The target is the carrier domain of the nonribosomal peptide synthetase sirP from Leptosphaeria maculans.

Target sequence: PIEGTTERIIQEIWKDLIPELGEVSALDNFLQIGGHSLLQARLTRQLGMALGNRIPLRIVIQNPVLRDLALAIDKHI

Starting antibody Fv, with heavy and light chains each numbered sequentially: VH: QITLKESGPTLVKPTQTLTLTCTFSGFSPDVIYTVDSWIRQPPGKALEWLALIDFNDRKPNNPSLKSRLTVTKDTSKNQVVLTMTNMDPVDTATYYCARLELETDEEYWGQGTLVTVSS VL: DIQMTQSPSSLSTSVGDRVTITCRASQGVSKWVAWYQQKPGKAPKLLIYEASSLQSGVASRFSGSGSGTDFTFTISSLQPEDVATYFCQQDYAFPLTFGQGTKLEIK

Modelled complex:
């Protein structure tokens, strides 16, 4: 289950990046649901825009699971 | 100065294996998150993407050619190598390598090398 | 495979004219389309990425727009150095695919 603002932002961006993506769980792994390195770069840019804060690509690469990414982003900010 | 240089044979006979090397020069050692691609262009025709290798050694390739293609990376030599088996005259094309830096969106291309496949 | 279809295949126009090239994807690609310029004997040069973002060092007369399946590339005022073949490319799904190209000439 998706909890909190950062997880919802990630969920919305994932759905935009992978248009026929079904329901997204907080435990889903971006690389297992259709993600790849080019999409990770796009995800990073869109996260920066949505959050108003630059997010290093390394954080996105190191945290492919939605909840883990949300926690890493919240800690970085 | 940043450059990419394709090297390898310019004439290959049908059924032979083509090996092309892309050598990267002038990149900062801090550039880690890259995607390196091979693209070809038959004379007067559209560009065709062949394969890539990313910073995690993932290697998607064009499924129409998948059994014929191998991409490897030699970080110590700053090189990416394309191997393409069972060459045919329809494979005659200019072959390019290209690098995308994921952090900056900068994209660099080599000048290309024409490979002719004929008897 | 996602097919990218460009129109027109060739175009001849005058210095200062507005140039428009279109590209249609066989299925939705969101905004993940790039535009390249290629001069004879040279490698392609990226001009536009993500449908509308101008690559660094590229002149502001070049622009792009579109989302989904229909994309447009525009040169607002054609210059002599813009004579080239232009390609669209989708980088939404593998295999990455290119349009067949539009050859641009000056009358």
């Amino acid at each position: 289950p998706i909890e909190g603002t950062t997880e919802r932002i990630i969920q919305e961006i994932w759905k935009d990046l992978i248009p026929e993506l079904g329901e997204v769980s907080a435990l889903d792994n971006f690389l297992q649901i259709g993600g790849h390195s080019l999409l990770q770069a796009r995800l990073t840019r869109q996260l920066g825009m949505a959050l108003g804060n630059r997010i290093p690509l390394r954080i996105v690469i190191q945290n492919p699971v939605l909840r883990d990414l949300a926690l890493a982003i919240d800690k970085h900010i | 100065q940043i450059t990419l240089k394709e090297s390898g044979p310019t004439l290959v006979k049908p059924t032979q294996t083509l090996t092309l090397t892309c050598t990267f020069s002038g990149f900062s050692p801090d550039v880690i998150y890259t995607v390196d691609s091979w693209i070809r262009q038959p004379p007067g025709k559209a560009l065709e993407w062949l394969a890539l290798i990313d910073f995690n050694d993932r290697k998607p390739n064009n499924p129409s050619l998948k059994s014929r293609l191998t991409v490897t990376k030699d970080t110590s030599k700053n090189q990416v190598v394309l191997t393409m088996t069972n060459m045919d005259p329809v494979d005659t094309a200019t072959y390019y390598c290209a690098r995308l830096e994921l952090e900056t969106d900068e994209e660099y291309w080599g000048q290309g090398t024409l490979v002719t496949v004929s008897s | 495979d996602i097919q990218m279809t460009q129109s027109p295949s060739s175009l001849s126009t005058s210095v200062g004219d507005r140039v428009t090239i279109t590209c249609r994807a066989s299925q939705g690609v969101s905004k993940w389309v790039a535009w390249y310029q290629q001069k004879p004997g040279k490698a392609p040069k990226l001009l536009i990425y993500e449908a509308s973002s101008l690559q660094s060092g590229v002149a502001s007369r070049f622009s792009g727009s579109g989302s989904g399946t229909d994309f447009t590339f525009t040169i607002s005022s054609l210059q002599p150095e813009d004579v080239a073949t232009y390609f669209c490319q989708q980088d939404y799904a593998f295999p990455l695919t290119f349009g067949q190209g539009t050859k641009l000439e000056i009358k």

All structures and binding effects here are computed, not measured.

## Candidate 1

Following heavy Y33R and F55D, the binder is predicted to bind more weakly than the starting design. In that design, heavy Tyr33 in CDR-H1 lies against target Leu57, Arg58 and Ile61, while heavy Phe55 in CDR-H2 covers target Ser37 and Ile61. The candidate cannot be placed reliably on the target, so its contacts are unknown. Charged groups probably suit this largely nonpolar patch less well than rings do, though neither replacement is tested alone. Both are dropped.

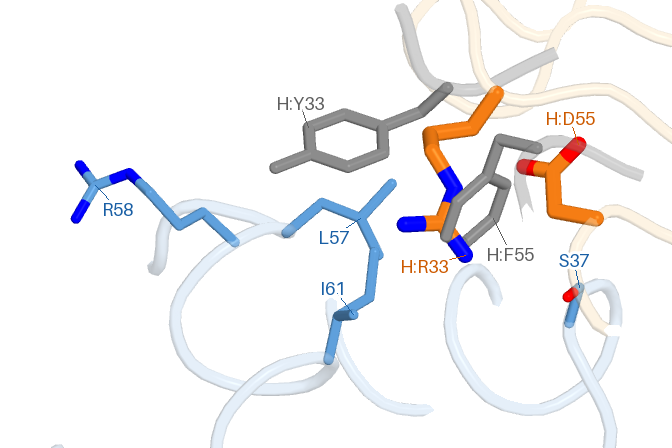
Heavy Y33R and F55D, with old side chains in gray, new ones in orange, and target Ser37, Leu57, Arg58 and Ile61 in blue. Here and below, any dashes link polar atoms that lie close in one sampled model; the discussion ignores those that don't recur across predictions.

## Candidate 2

For light V29I, predicted binding shows no clear movement either way. Neither valine nor the slightly larger isoleucine keeps contact with the target from this CDR-L1 position. Elsewhere, light Trp32 gains packing against target Gln46 and light Asp91 against target Arg42, while heavy Tyr33 loses its packing against target Arg58. These shifts bring no net benefit, and the starting design stays.

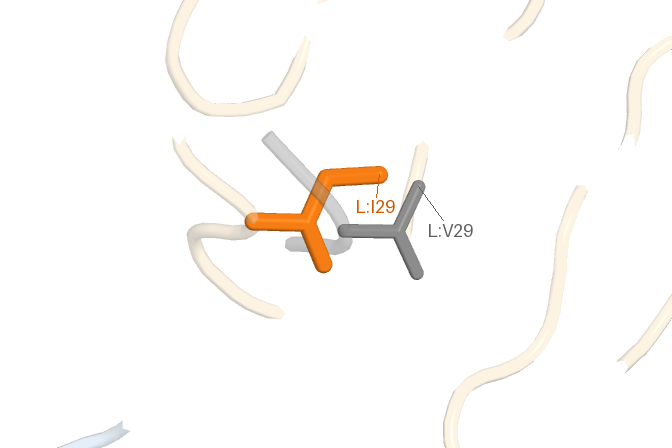
Light V29I, with no target residue close enough to draw.

## Candidate 3

Relative to the starting design, a binder with heavy D54T and L100Y is expected to bind far worse. Heavy Asp54 in CDR-H2 rests against target Ser37 and hydrogen-bonds to it, and heavy Leu100 in CDR-H3 just grazes target Leu38. No dependable complex emerges after the replacements. Threonine may fail to reproduce the hydrogen bond, or tyrosine may crowd the interface, but the two effects cannot be separated. Neither is kept.

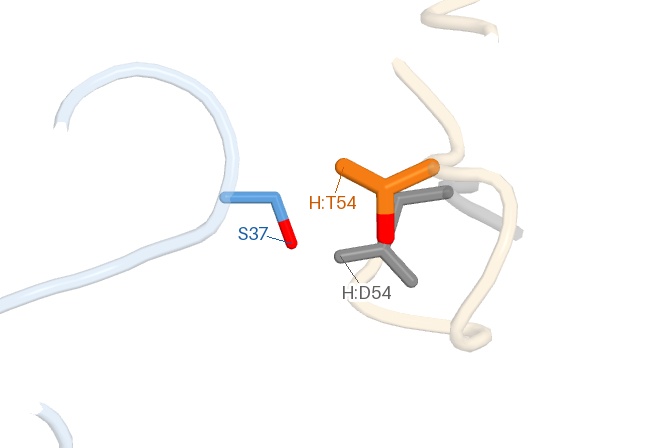
Heavy D54T beside target Ser37.

## Candidate 4

Carrying heavy Y33R and R58P, the binder is impaired in predicted binding compared with the start. Heavy Tyr33 again gives up the ring that meets target Leu57, Arg58 and Ile61. Heavy Arg58 in CDR-H2 originally only brushes target Leu31, His36 and Ser37. The new binding geometry is uncertain. Two setbacks sharing Y33R cast suspicion on that replacement, although proline could also strain the backbone. The starting design remains the best design so far.

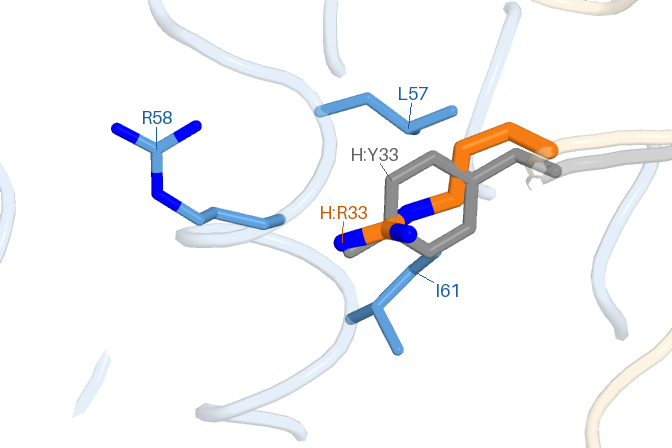
Heavy Y33R beside target Leu57, Arg58 and Ile61.

## Candidate 5

In this binder, heavy D105T and light Y92G together boost predicted binding. Heavy Asp105 in CDR-H3 forms a salt bridge with target Arg45, which threonine scarcely reaches. Light Tyr92 in CDR-L3 leans on target Pro19, whereas glycine has only a glancing contact with target Arg42.

Since interactions are lost, the contacts do not explain the gain. Removing a charge or a bulky ring might let the loops settle more comfortably, but neither replacement can be credited alone. Both are carried forward.

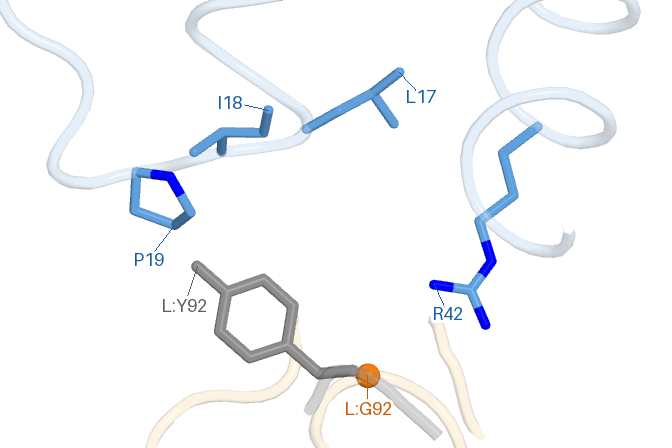
Light Y92G near target Leu17, Ile18, Pro19 and Arg42.

## Candidate 6

With light E50W and G92W in place, the binder is predicted to underperform the best design so far. Light Glu50 in CDR-L2 lies along target Arg45 and forms a salt bridge with it. Tryptophan there packs against target Arg42 and Arg45 but offers no opposite charge. Light Trp92 reaches target Pro19, where glycine only skims target Arg42. The added packing may be poor compensation for the salt bridge, or bulk at light 92 may itself be unhelpful. Both are discarded.

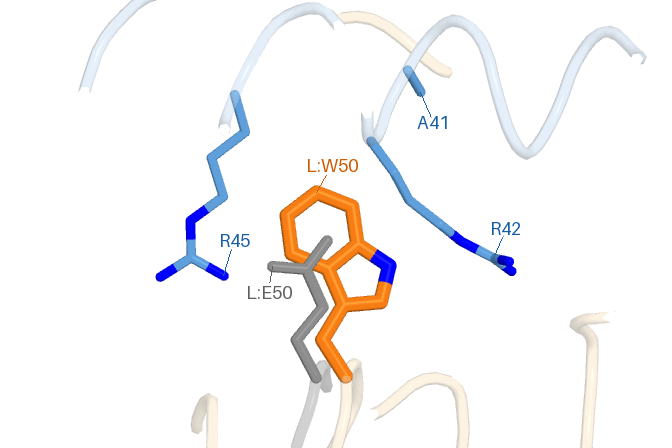
Light E50W beside target Ala41, Arg42 and Arg45.

## Candidate 7

Following heavy N56A and light G92D, the binder is expected to bind about as strongly as before. Heavy position 56 in CDR-H2 has no lasting target contact as asparagine or alanine. Light Asp92 retains glycine's faint contact with target Arg42 and also brushes target His36, but forms no salt bridge. An acid placed near an arginine does not necessarily pair with it. The best design so far is unchanged.

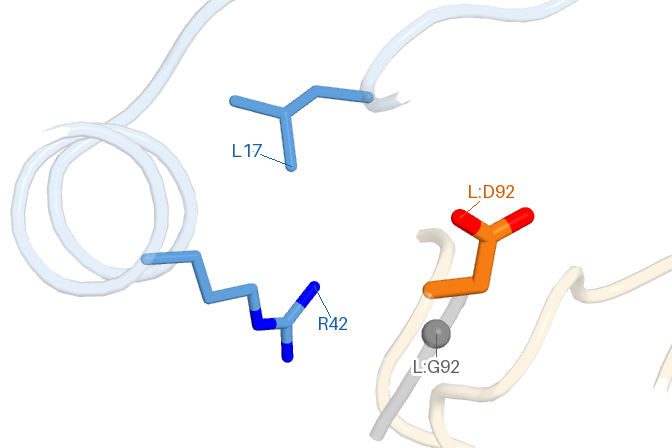
Light G92D near target Leu17 and Arg42.

## Candidate 8

For light V29I, now tried on candidate 5, computed binding stays about level. Neither side chain engages the target steadily. The same result in two backgrounds suggests that this position tolerates an extra carbon without profiting from it. Valine stays.

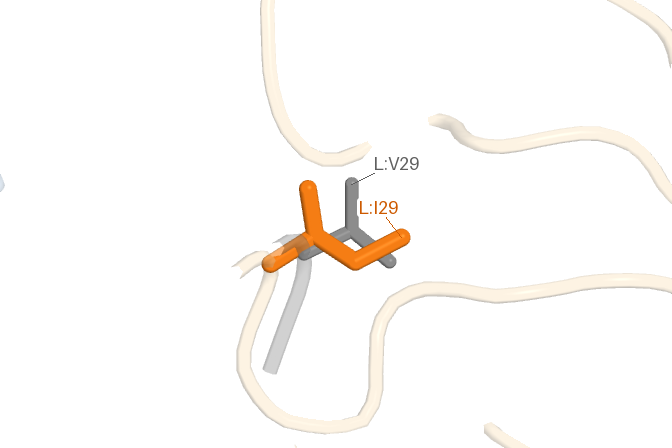
Light V29I, with no target residue within drawing distance.

## Candidate 9

Relative to the best design so far, heavy V35A with light E50R is predicted to bind worse. Heavy Val35 in CDR-H1 lightly touches target Ser37 and Leu38. Alanine retains only the latter contact, and heavy Leu102 gains packing against that same leucine.

Light Arg50 still lies against target Arg45, but the salt bridge gives way to neighboring positive charges. Repulsion is a plausible cost. Together with candidate 6, this points toward an acid at light 50, although neither candidate isolates the position. Both replacements are dropped.

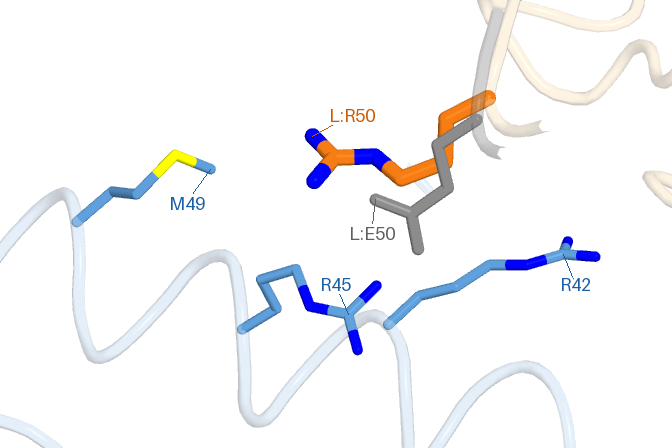
Light E50R beside target Arg42, Arg45 and Met49.

## Candidate 10

Carrying heavy N56A alone, the binder improves on the best design so far in modelled binding. Neither asparagine nor alanine holds a contact with the target, so the contacts offer no explanation. An indirect effect on CDR-H2, which also carries heavy Asp54 and Phe55, is possible. The same replacement gives no gain in candidate 7, suggesting that light G92D offsets it there. Heavy Ala56 joins heavy Thr105 and light Gly92 in the design carried forward.

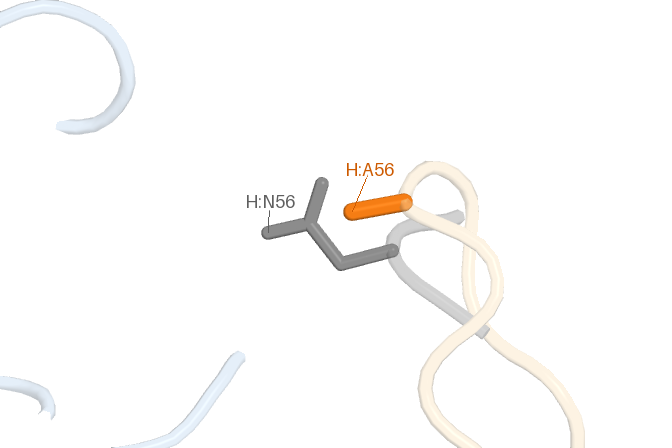
Heavy N56A, with no target residue near enough to show.

## Candidate 11

In this binder, heavy L100F and light D91E reduce predicted binding. Heavy Phe100 presses against target Leu38, which leucine only grazes, and heavy Leu102 also gains contact there. In CDR-L3, light Glu91 preserves aspartate's salt bridge and backbone hydrogen bond with target Arg42.

These contacts look no poorer and do not account for the decline. Both new side chains are larger, so one or both may fit only with some strain. Neither is retained.

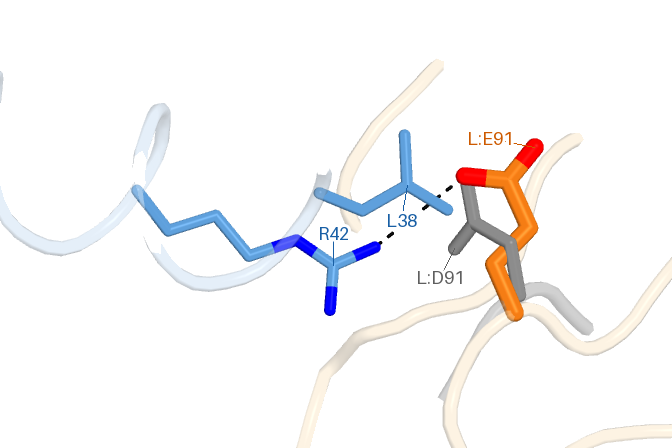
Light D91E beside target Leu38 and Arg42.

## Candidate 12

With heavy D54L in place, the binder is predicted to fall far behind the best design so far. Aspartate sits against target Ser37 and hydrogen-bonds to it, whereas leucine packs against target His36 and Leu38. Heavy Phe55 picks up a backbone hydrogen bond to target Ser37, and heavy Leu102 gains contact with target Leu38, yet these do not rescue the design.

This single replacement isolates heavy 54. Leucine resembles aspartate in shape, so losing the polar carboxylate is the likely cost. Aspartate stays.

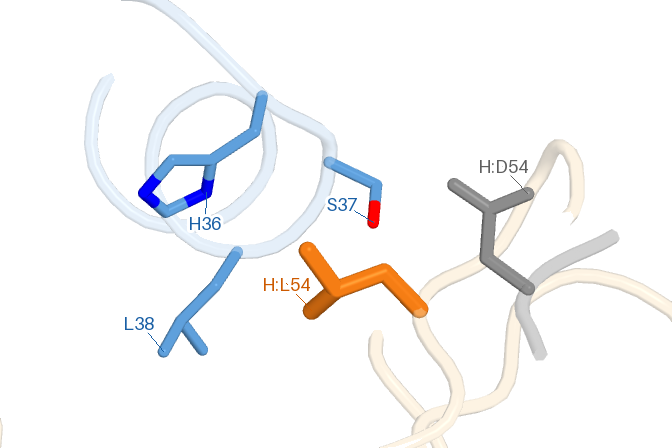
Heavy D54L among target His36, Ser37 and Leu38.

## Candidate 13

Following heavy D54Y and light F94N, the binder is expected to bind far more weakly. The replacements remove the aspartate bonded to target Ser37 and the CDR-L3 ring resting on target His36. The resulting complex is too uncertain for new contacts to be read. Either change could contribute, but every candidate lacking heavy Asp54 has fared much worse, consistent with a need for a small acid there. Both are rejected.

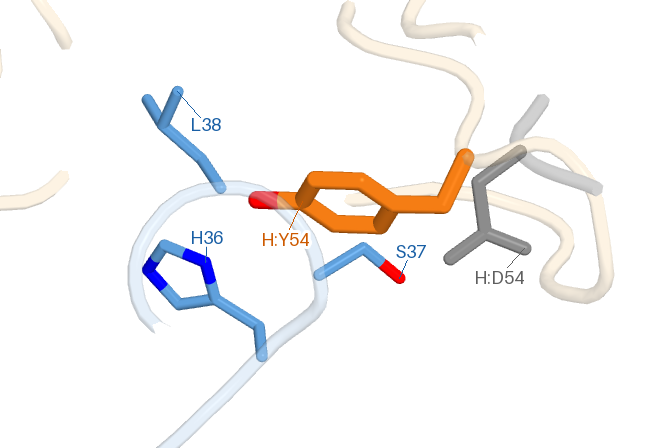
Heavy D54Y near target His36, Ser37 and Leu38.

## Candidate 14

For heavy R58H and P60H, both in CDR-H2, predicted binding moves upward. Heavy Arg58 skims target Leu31, Ser37 and Gln40, while histidine there makes no persistent contact. Heavy Pro60 has no steady target partner, while its replacement just reaches target His36.

Such marginal contacts leave the cause unclear. Removing a long, charged side chain from the rim could help, as could releasing proline's constraint on the backbone. The pair is carried forward together.

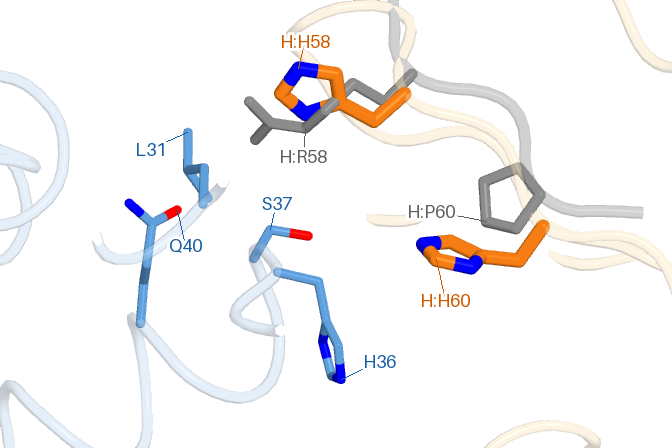
Heavy R58H and P60H near target Leu31, His36, Ser37 and Gln40.

## Candidate 15

Relative to the best design so far, heavy H60A with E103M is predicted to bind far worse. Heavy Ala60 loses histidine's slight contact with target His36. In CDR-H3, heavy Met103 lies against target Leu57 just as glutamate does, and heavy Val35 gains packing against target Leu38.

These modest changes do not explain so large a drop. The histidine or the glutamate's charge may matter more than the contacts suggest, and this pairing cannot tell us which. Both replacements are dropped.

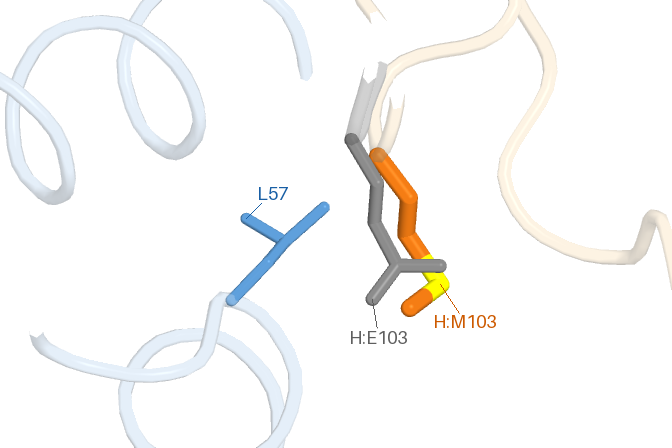
Heavy E103M beside target Leu57.

## Candidate 16

Carrying heavy T105L and light S52T, the binder is essentially unchanged in computed binding. Heavy Leu105 packs against target Arg45, which threonine hardly touches, and heavy Val35 gains packing against target Leu38. Light position 52 in CDR-L2 has no stable target contact with either side chain. The extra packing brings no evident advantage, so candidate 14 remains the best design so far.

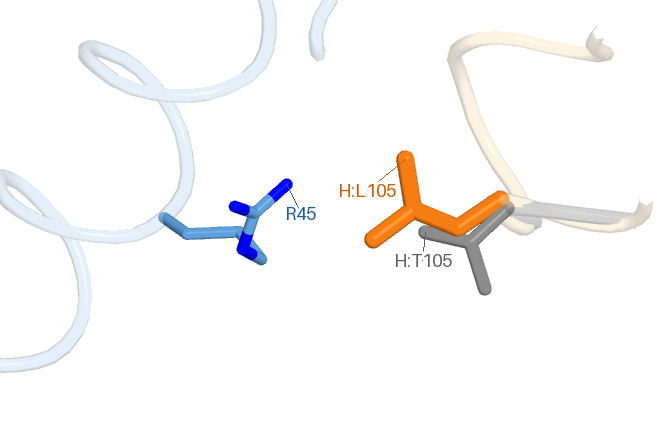
Heavy T105L beside target Arg45.

## Candidate 17

In this binder, heavy F55R sharply reduces predicted binding. Phenylalanine rests on target Ile61, whereas arginine finds no steady partner. New packing between heavy Leu102 and target Leu57 does not make up the loss. With aspartate at this position also part of a setback in candidate 1, the likely lesson is that target Ile61 favors a hydrophobic neighbor over a charge of either sign. Phenylalanine stays.

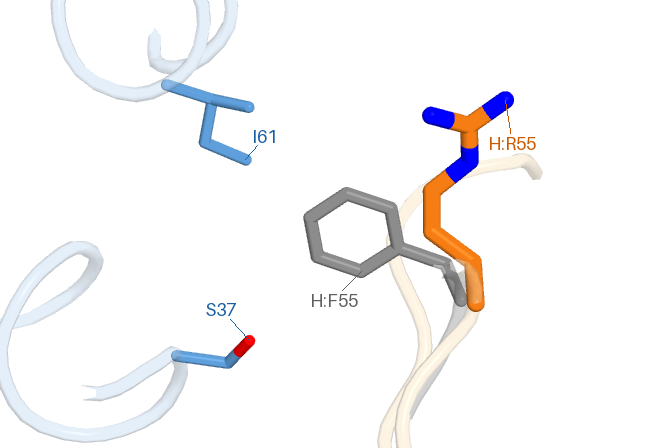
Heavy F55R near target Ser37 and Ile61.

## Candidate 18

With light F94K in place, the binder is expected to trail the best design so far by a wide margin. Light Phe94 covers target His36 and Leu38, while lysine only brushes the histidine. Heavy Leu102 gains packing against target Leu38, and light Ser30 gains a hydrogen bond to target Asp16, but these do not compensate. A flexible, charged chain is probably a poor substitute for a broad nonpolar ring here. The replacement is dropped.

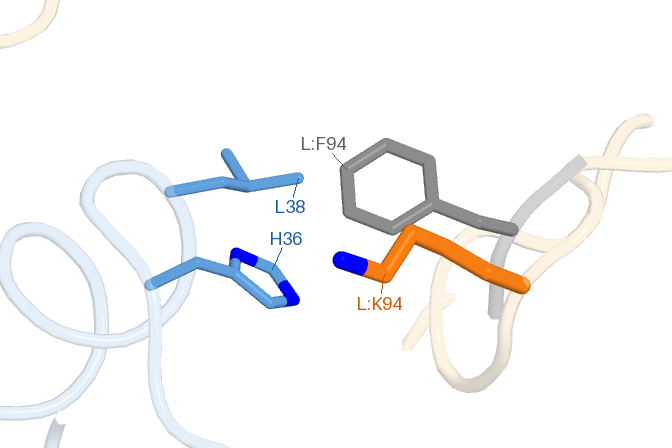
Light F94K beside target His36 and Leu38.

## The final design

Candidate 14 ranks best overall, with predicted binding far better than the start and a confidently modelled interface. It carries heavy N56A, R58H, P60H and D105T, together with light Y92G.

Final sequence: VH: QITLKESGPTLVKPTQTLTLTCTFSGFSPDVIYTVDSWIRQPPGKALEWLALIDFADHKHNNPSLKSRLTVTKDTSKNQVVLTMTNMDPVDTATYYCARLELETTEEYWGQGTLVTVSS VL: DIQMTQSPSSLSTSVGDRVTITCRASQGVSKWVAWYQQKPGKAPKLLIYEASSLQSGVASRFSGSGSGTDFTFTISSLQPEDVATYFCQQDGAFPLTFGQGTKLEIK

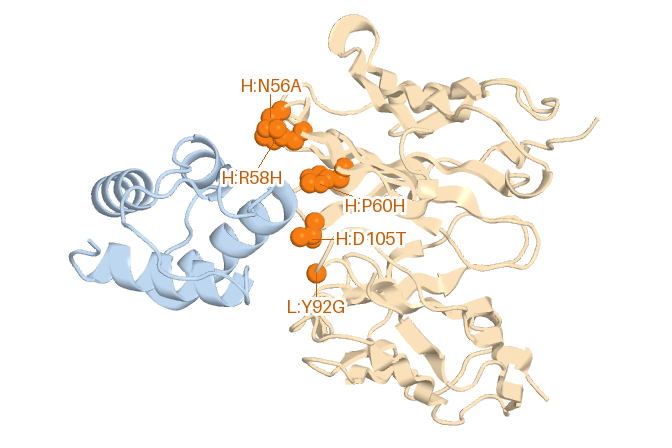
The whole final complex, with the target in pale blue, the binder in pale orange, and side chains that differ from the start as orange spheres.

## What this target wants from a binder

The predictions favor a small hydrogen-bonding acid at heavy 54, facing target Ser37, and nonpolar rings at heavy 55, against target Ile61, and light 94, against target His36 and Leu38. Single replacements support these three positions most directly. Paired replacements also suggest keeping heavy Tyr33 over target Leu57, Arg58 and Ile61, heavy Glu103 beside target Leu57, and the acids light Glu50 and Asp91 opposite target Arg45 and Arg42, respectively. Heavy Leu102, on target Ser37 and Ala41, and light Trp32, on target Leu17 and Arg42, complete the modelled interface but are never varied.

Around the edge, the predictions favor heavy Ala56, the heavy His58 and His60 pair, and heavy Thr105 together with light Gly92, all of which touch the target little or not at all. They disfavor charges in place of the contacting rings, loss of the acids facing target Ser37 or held at light 50, and, less certainly, larger side chains at heavy 100 or light 91. Extra packing alone is a poor guide to predicted binding: the best-ranked design preserves the central rings and polar partners and adjusts the residues around them.